Minibinder design against MraZ

The target is the transcriptional regulator MraZ from Maribellus.

Target sequence: MAIFVGKHSAKVDDKGRLVLPAAFKKAVGEMKLEFVIVEKNRLNNCLDIHTEETWTENVKSFKKKLNPLNPLHDKLLQVYFQNFTRIAVAVNGRINIPSDFMEFAKLEKEVRFVGMFTSIRLNAVGDTKESEMSNEEYLSLLGSIGNVGGDED

Starting binder sequence: SSEKQARLDALFDRFDELMYQYFQVLEQYVQNSGSLSPEEKKEMFEELDELLDQAHEARQQIKALLQ

The predicted pose of the binder on its target:
């Protein structure tokens, strides 16, 4: 299983194409990276990029939670599968993300790839600087995930 | 070895074919979902499940050979 960490800026070329960071292609190692699955992340309005291995495991896990006879789950399935596209990865790491996916994530001339452990997040750089988190905020959030669950003011 | 590499190549080709078929069926589902009966949806999801299981199995065999 490939592990993705780190942050990499990239530019969209004149044909709307991106080059996957070499570090992420290297992290796949001897497992070929001839295709990736790109997902619309509806919570964050960004794109998540999966290996085919990770995506197949994620879909199996998702389907185990569903009752196909439940009308709400049927509607969810229809929308869920519209969120994905399978994209070829060129030898040099170049990918061509469909325009509706680029528009969904508001991707412009500059983008940012962020390793998210088993996936890669693709963000717009936008009109703001990269998000930063102070050391104090980082340590506070790390403490909270151990879960006592209180809100803090 | 040449024999190990030939098997890896065959497994990668099988995985790629299964993923291609999976996305072809998925595209048909997305395009036709509003007109599918409950039985037709069940049959398409069974086909998707079979393709996904076979793709997962091929991928696990690749991982075992690469260890």
């Amino acid at each position: 299983m490939a592990i993705f960490v780190g942050k990499h800026s990239a530019k969209v070329d004149d044909k709307g194409r991106l080059v996957l960071p070499a570090a992420f292609k290297k992290a796949v190692g001897e497992m070929k990276l001839e295709f990736v699955i790109v997902e619309k992340n509806r919570l964050n309005n960004c794109l998540d990029i999966h290996t085919e291995e990770t995506w197949t495991e994620n879909v199996k896990s998702f389907k185990k939670k569903l009752n196909p006879l439940n009308p709400l789950h049927d509607k969810l399935l229809q929308v869920y599968f519209q969120n994905f596209t399978r994209i070829a990865v060129a030898v040099n790491g170049r990918i061509n993300i469909p325009s509706d996916f680029m528009e969904f994530a508001k991707l412009e001339k500059e983008v940012r790839f962020v390793g998210m452990f088993t996936s890669i997040r693709l963000n717009a750089v936008g009109d703001t600087k990269e998000s930063e988190m102070s050391n104090e905020e980082y340590l506070s959030l790390l403490g909270s995930i151990g879960n006592v669950g209180g809100d803090e003011d | 070895s040449s024999e190990k590499q030939a098997r890896l190549d065959a497994l990668f080709d099988r995985f790629d074919e299964l993923m291609y078929q999976y996305f072809q069926v998925l595209e048909q589902y997305v395009q036709n979902s509003g007109s599918l009966s409950p039985e037709e949806k069940k049959e398409m999801f069974e086909e998707l499940d079979e393709l996904l299981d076979q793709a997962h199995e091929a991928r696990q065999q690749i991982k075992a050979l690469l260890q």

All structures here are computed, and each change in binding reflects how a model rates the variant's predicted interface, not a measurement.

Design 1 puts D16Y, M19W and L26M into helix 1 of the starting binder, which is the first reference. The model cannot place that binder reliably on the target, so the old residues have no known partners. As modeled, the mutations appear to impair binding. The variant also lacks a reliable placement, leaving no contacts to explain the result.

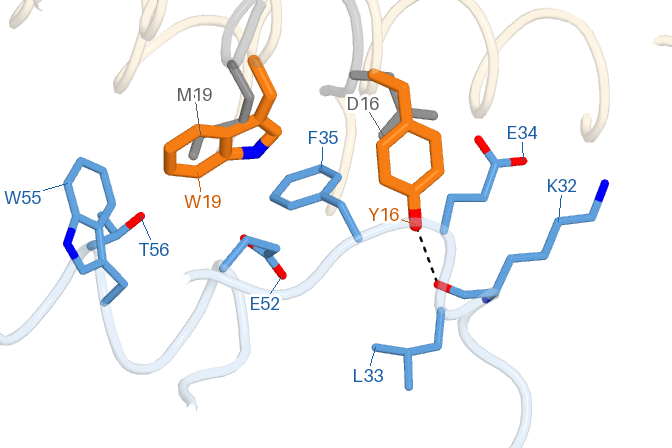
Binder M19W and D16Y near target E34, F35, E52 and W55, with old side chains in gray, new ones in orange and target residues in blue. These views use one predicted model apiece and draw its polar contacts as dashes; the discussion ignores those that don't recur across predictions.

Design 2 removes a negative charge from helix 2 with D49N, at a position with no established contacts. This binder is predicted to be looser than the reference. Its position on the target stays uncertain, and the mutation is dropped.

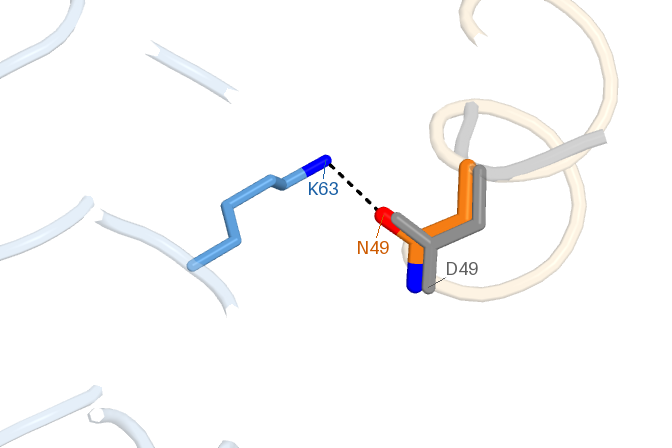
Binder D49N with target K63.

Design 3 pairs M19L in helix 1 with K63L in helix 2 of the binder, neither of which has a known partner. In predicted binding, the advantage goes to the reference. The leucines bring no trustworthy binding mode, and their effects cannot be separated.

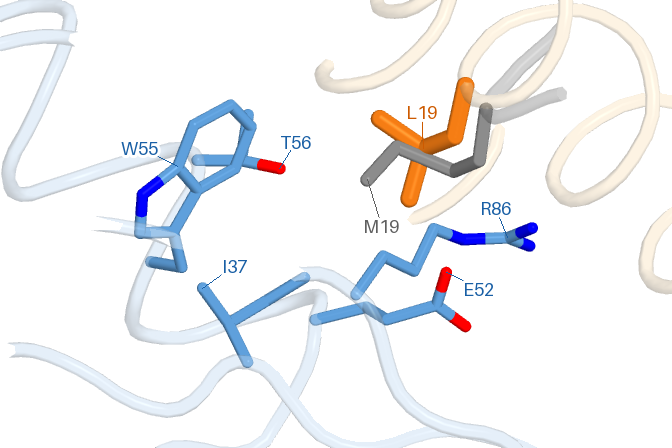
Binder M19L with target I37, E52, W55, T56 and R86.

Design 4 makes helix 1 less hydrophobic with M19E and L26V, again without dependable contacts for the old residues. The computed outcome is a less stable complex. The binder still has no settled position, so the cause is unclear and the reference stands.

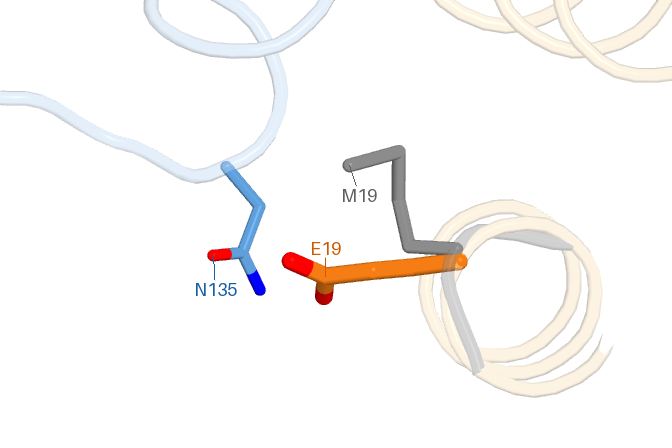
Binder M19E with target N135, the old binder laid onto the new pose.

Design 5 is built from the reference with K42M, replacing a helix 2 lysine whose surroundings are uncertain. It is predicted to bind neither more strongly nor more weakly. M42 rests against target P68, but that contact brings no evident gain, and K42 is kept.

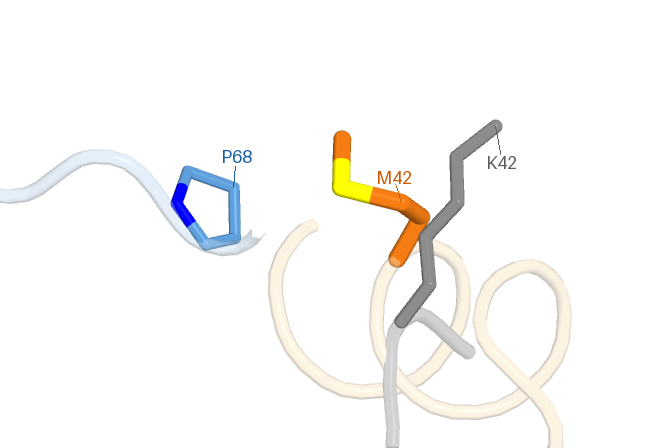
Binder K42M with target P68.

Design 6 combines F15K and S33A in helix 1 with H56L in helix 2, none with a defined contact beforehand. In the model, the set appears to enhance binding, and it becomes the reference. Binder K15 forms salt bridges with target E34 and E52, although it also lies near the like-charged R86. A33 meets target Q78, while L56 only grazes target T56 and K60. Pairing a lysine with an acidic patch may help anchor the binder, but no mutation can be credited alone.

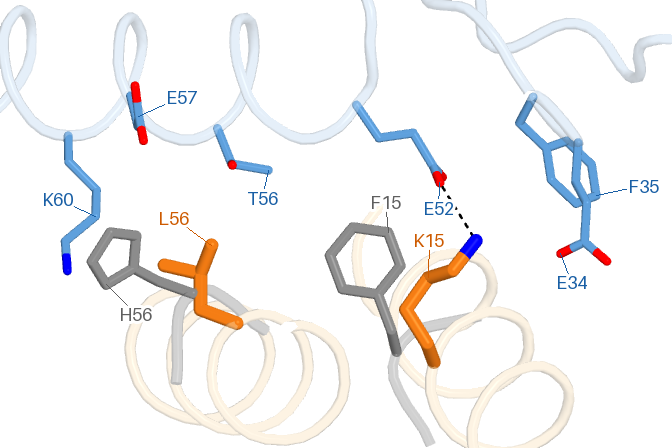
Binder F15K and H56L with target E34, F35, E52, T56, E57 and K60.

Design 7 adds a hydroxyl with F23Y, on a helix 1 ring that sits against target I37, W55 and R86. The variant is predicted to be far looser than the reference. The model can no longer place it with confidence. The site probably has neither room nor a hydrogen-bond partner for the hydroxyl, and F23 stays.

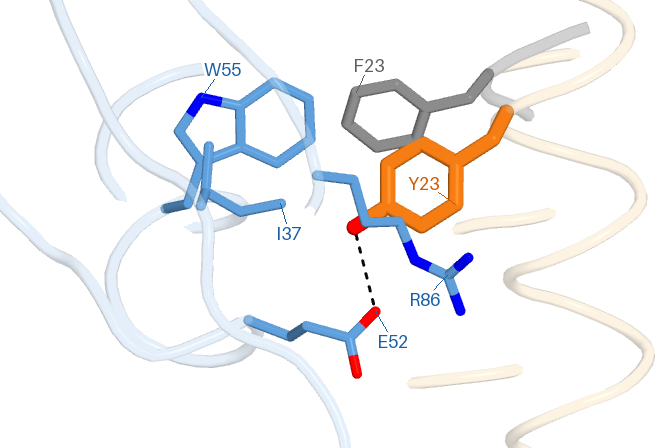
Binder F23Y with target I37, E52, W55 and R86.

Design 8 makes D16N in helix 1. Binder D16 touches target F35 and forms a salt bridge with R86, but lies close to the acidic E34 and E52. The predicted advantage goes to the variant by a wide margin, making it the reference. N16 keeps the F35 contact and hydrogen-bonds to E34. The amide is nearly the same size as the carboxylate and can donate hydrogen bonds, so relief of repulsion likely outweighs the lost salt bridge.

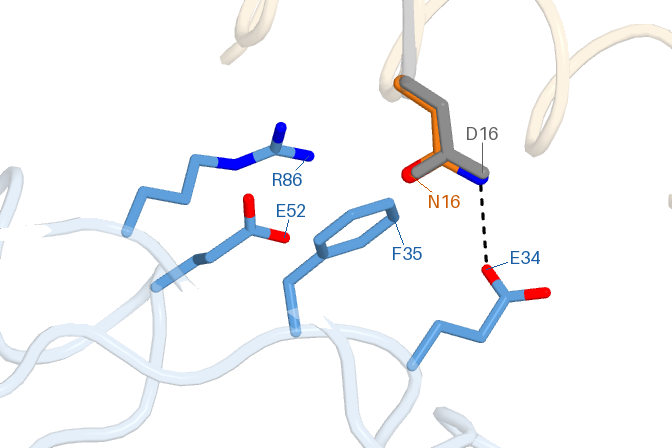
Binder D16N with target E34, F35, E52 and R86.

Design 9 carries F45M and L52F in helix 2. Binder F45 lies against target L77 and F81, and L52 against target T56 and K60. The pair is computed to destabilize the complex and is dropped. M45 keeps only L77. F52 extends its reach to target W55 and V59, while binder D53 loses its salt bridge to target K60. The larger ring may disturb helix 2, though either mutation could be responsible.

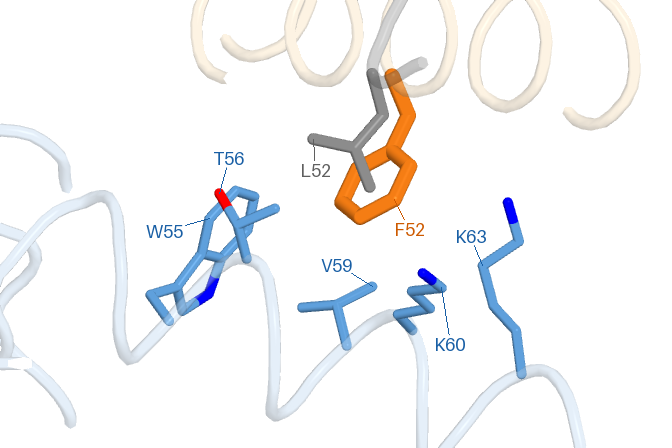
Binder L52F with target W55, T56, V59, K60 and K63.

Design 10 introduces N16D, Y29E and I62L into the reference. Binder N16 contacts target E34 and F35, Y29 in helix 1 touches Q78, and I62 in helix 2 touches M31. The variant is expected to be a much weaker binder. It has no reliable placement and is set aside. Restoring the charge at position 16 plausibly contributes, given design 8, but the other mutations may also cost something.

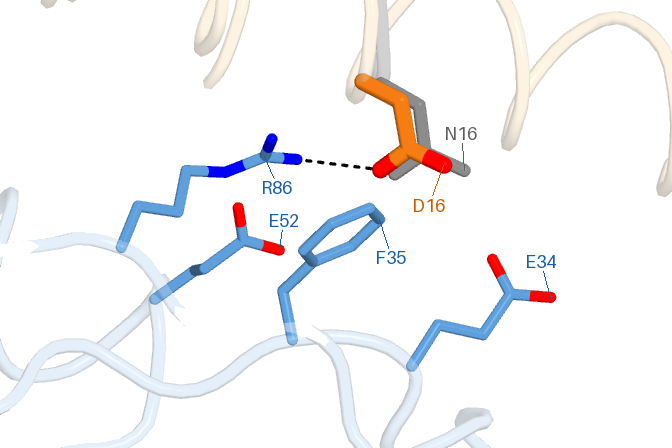
Binder N16D with target E34, F35, E52 and R86.

Design 11 makes R59F in helix 2, where the arginine lies along target M31 and E53. The modeled mutation appears to enhance binding greatly and is carried into the reference. F59 keeps both contacts and adds target E52. Elsewhere, binder K15 regains a salt bridge to target E34 and Y22 hydrogen-bonds to T56, while Y22 and F23 lose touch with W55. The arginine made no salt bridge here, so a rigid ring may simply cover the methionine and the glutamates' carbon chains better.

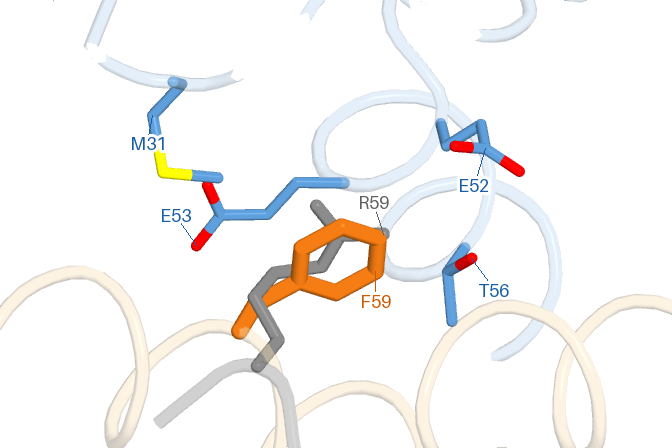
Binder R59F with target M31, E52, E53 and T56.

Design 12 enlarges a helix 2 residue that touches target K63, with L48F. This binder is predicted to be looser than the reference. F48 adds target V59, and binder Y22 and F23 return to W55. However, binder F23 and L26 lose target F84, and F45 loses target K63. The extra bulk seems to shift its neighbors unfavorably, and L48 is retained.

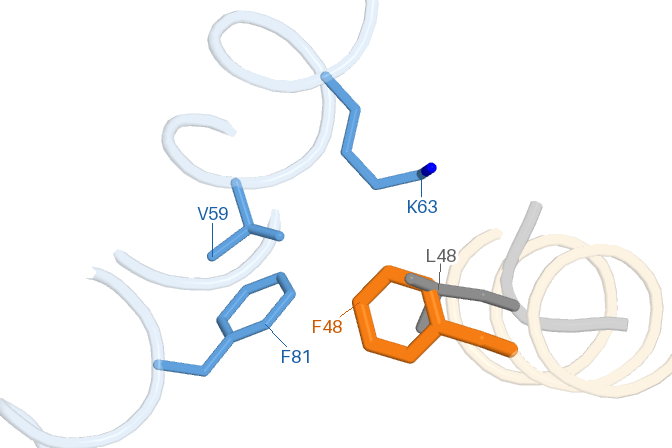
Binder L48F with target V59, K63 and F81.

Design 13 pairs L26M in helix 1 with L52D in helix 2. Binder L26 contacts target F81 and F84, and L52 contacts target T56, V59 and K60. The predicted comparison favors the variant, which becomes the reference. M26 lies against W55 and F81, while D52 stays beside K60 and forms a salt bridge with target K63. Binder M19 and Y22 also gain W55, though Y22 gives up T56. Closer packing around the tryptophan and a matching charge by the lysines could each contribute.

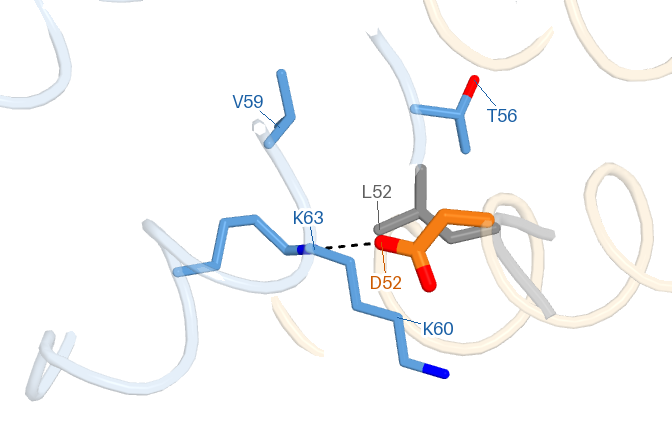
Binder L52D with target T56, V59, K60 and K63.

Design 14 makes F45E, replacing a helix 2 ring nestled among target K63, L66, P68 and L77. The computed outcome is a strongly destabilized complex. The binder no longer docks convincingly, probably because this largely nonpolar patch accommodates a carboxylate poorly. The reference is unchanged.

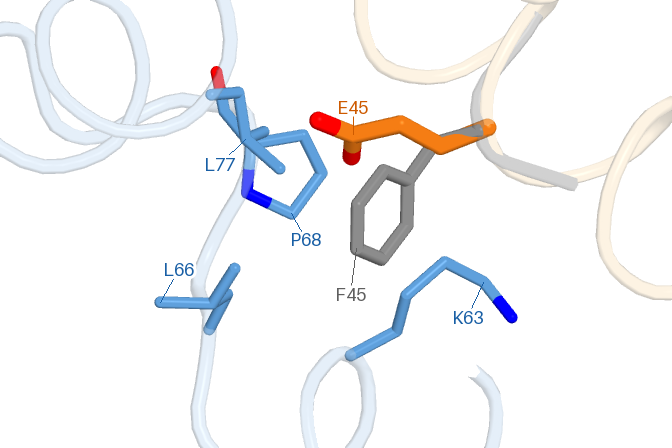
Binder F45E with target K63, L66, P68 and L77, the variant laid onto the earlier design's pose.

Design 15 is the reference with D52Y, at the aspartate that touches target K60 and pairs with K63. It is predicted to be the weaker binder by far and is discarded. Y52 touches target T56, K60 and K63 without the salt bridge. Binder Y22, Y29 and K42 lose target V59, L77 and P68, respectively, suggesting that the large ring unseats other parts of the interface.

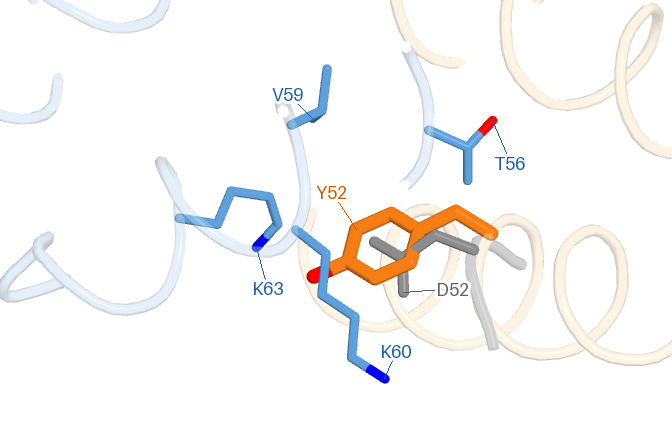
Binder D52Y with target T56, V59, K60 and K63.

Design 16 combines F12Y in helix 1 with D52L. Binder F12 rests on target M31 and K32, and D52 sits by target K60 and K63. Modeled binding appears essentially unaffected, so neither mutation is kept. Y12 trades M31 for a hydrogen bond to the K32 backbone. L52 gives up the salt bridge but touches target T56, V59, K60 and K63. Unless F12Y masks a loss, leucine serves about as well as aspartate, which suggests that bulk was the larger problem in design 15.

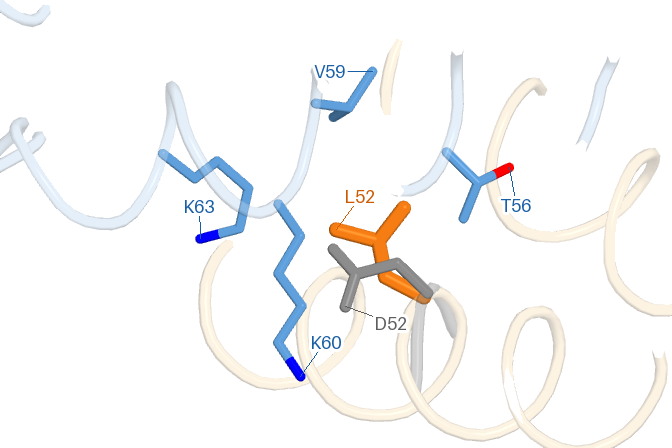
Binder D52L with target T56, V59, K60 and K63.

Design 17 makes F45V, shrinking the side chain that contacts target K63, L66, P68 and L77. The binder is predicted to be on par with the reference, which stays. V45 retains only P68, while binder F59 gains target M31. The contacts do not explain why so little changes, but alongside F45E the result suggests that nonpolar character matters more here than size.

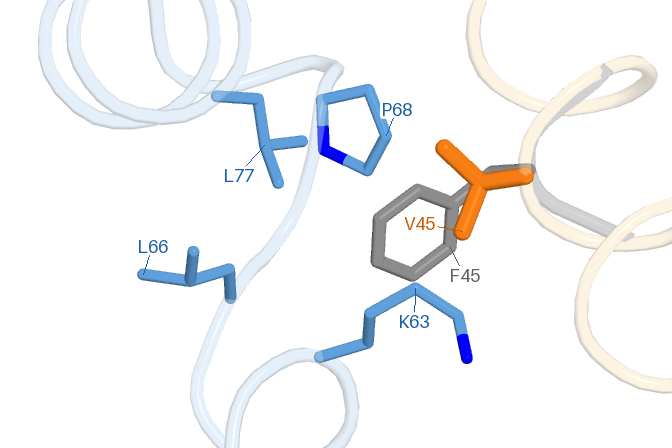
Binder F45V with target K63, L66, P68 and L77.

The best overall is design 13, carrying F15K, D16N, L26M, S33A, L52D, H56L and R59F. It has a confidently modeled interface and is predicted to bind far better than the starting binder.

Final binder sequence: SSEKQARLDALFDRKNELMYQYFQVMEQYVQNAGSLSPEEKKEMFEELDELDDQALEAFQQIKALLQ

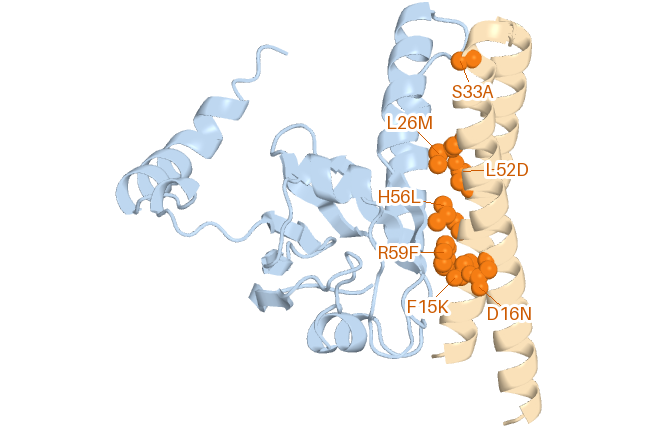
The whole final complex, with the target in pale blue, the binder in pale orange and side chains that differ from the start as orange spheres.

Against this target, the predictions favor a hydrophobic helix 1 face, with binder M19, Y22, F23 and M26 around target W55, and M26, Y29 and V30 against F81. Position 23 prefers phenylalanine to tyrosine. Beside target E34 and E52, a neutral amide at binder position 16 is strongly favored over an acid. K15 supplies a complementary charge there, although it was never tested alone.

On helix 2, the predictions favor phenylalanine over arginine at binder position 59, near target E52 and E53, and a nonpolar residue at 45, where phenylalanine and valine fare alike. Binder D49, D52 and D53 pair with target K60 and K63, though leucine also seems acceptable at 52. The changes to avoid are a negative charge at binder positions 16 or 45, a hydroxyl on the ring at 23, and bulky aromatics at 48 or 52.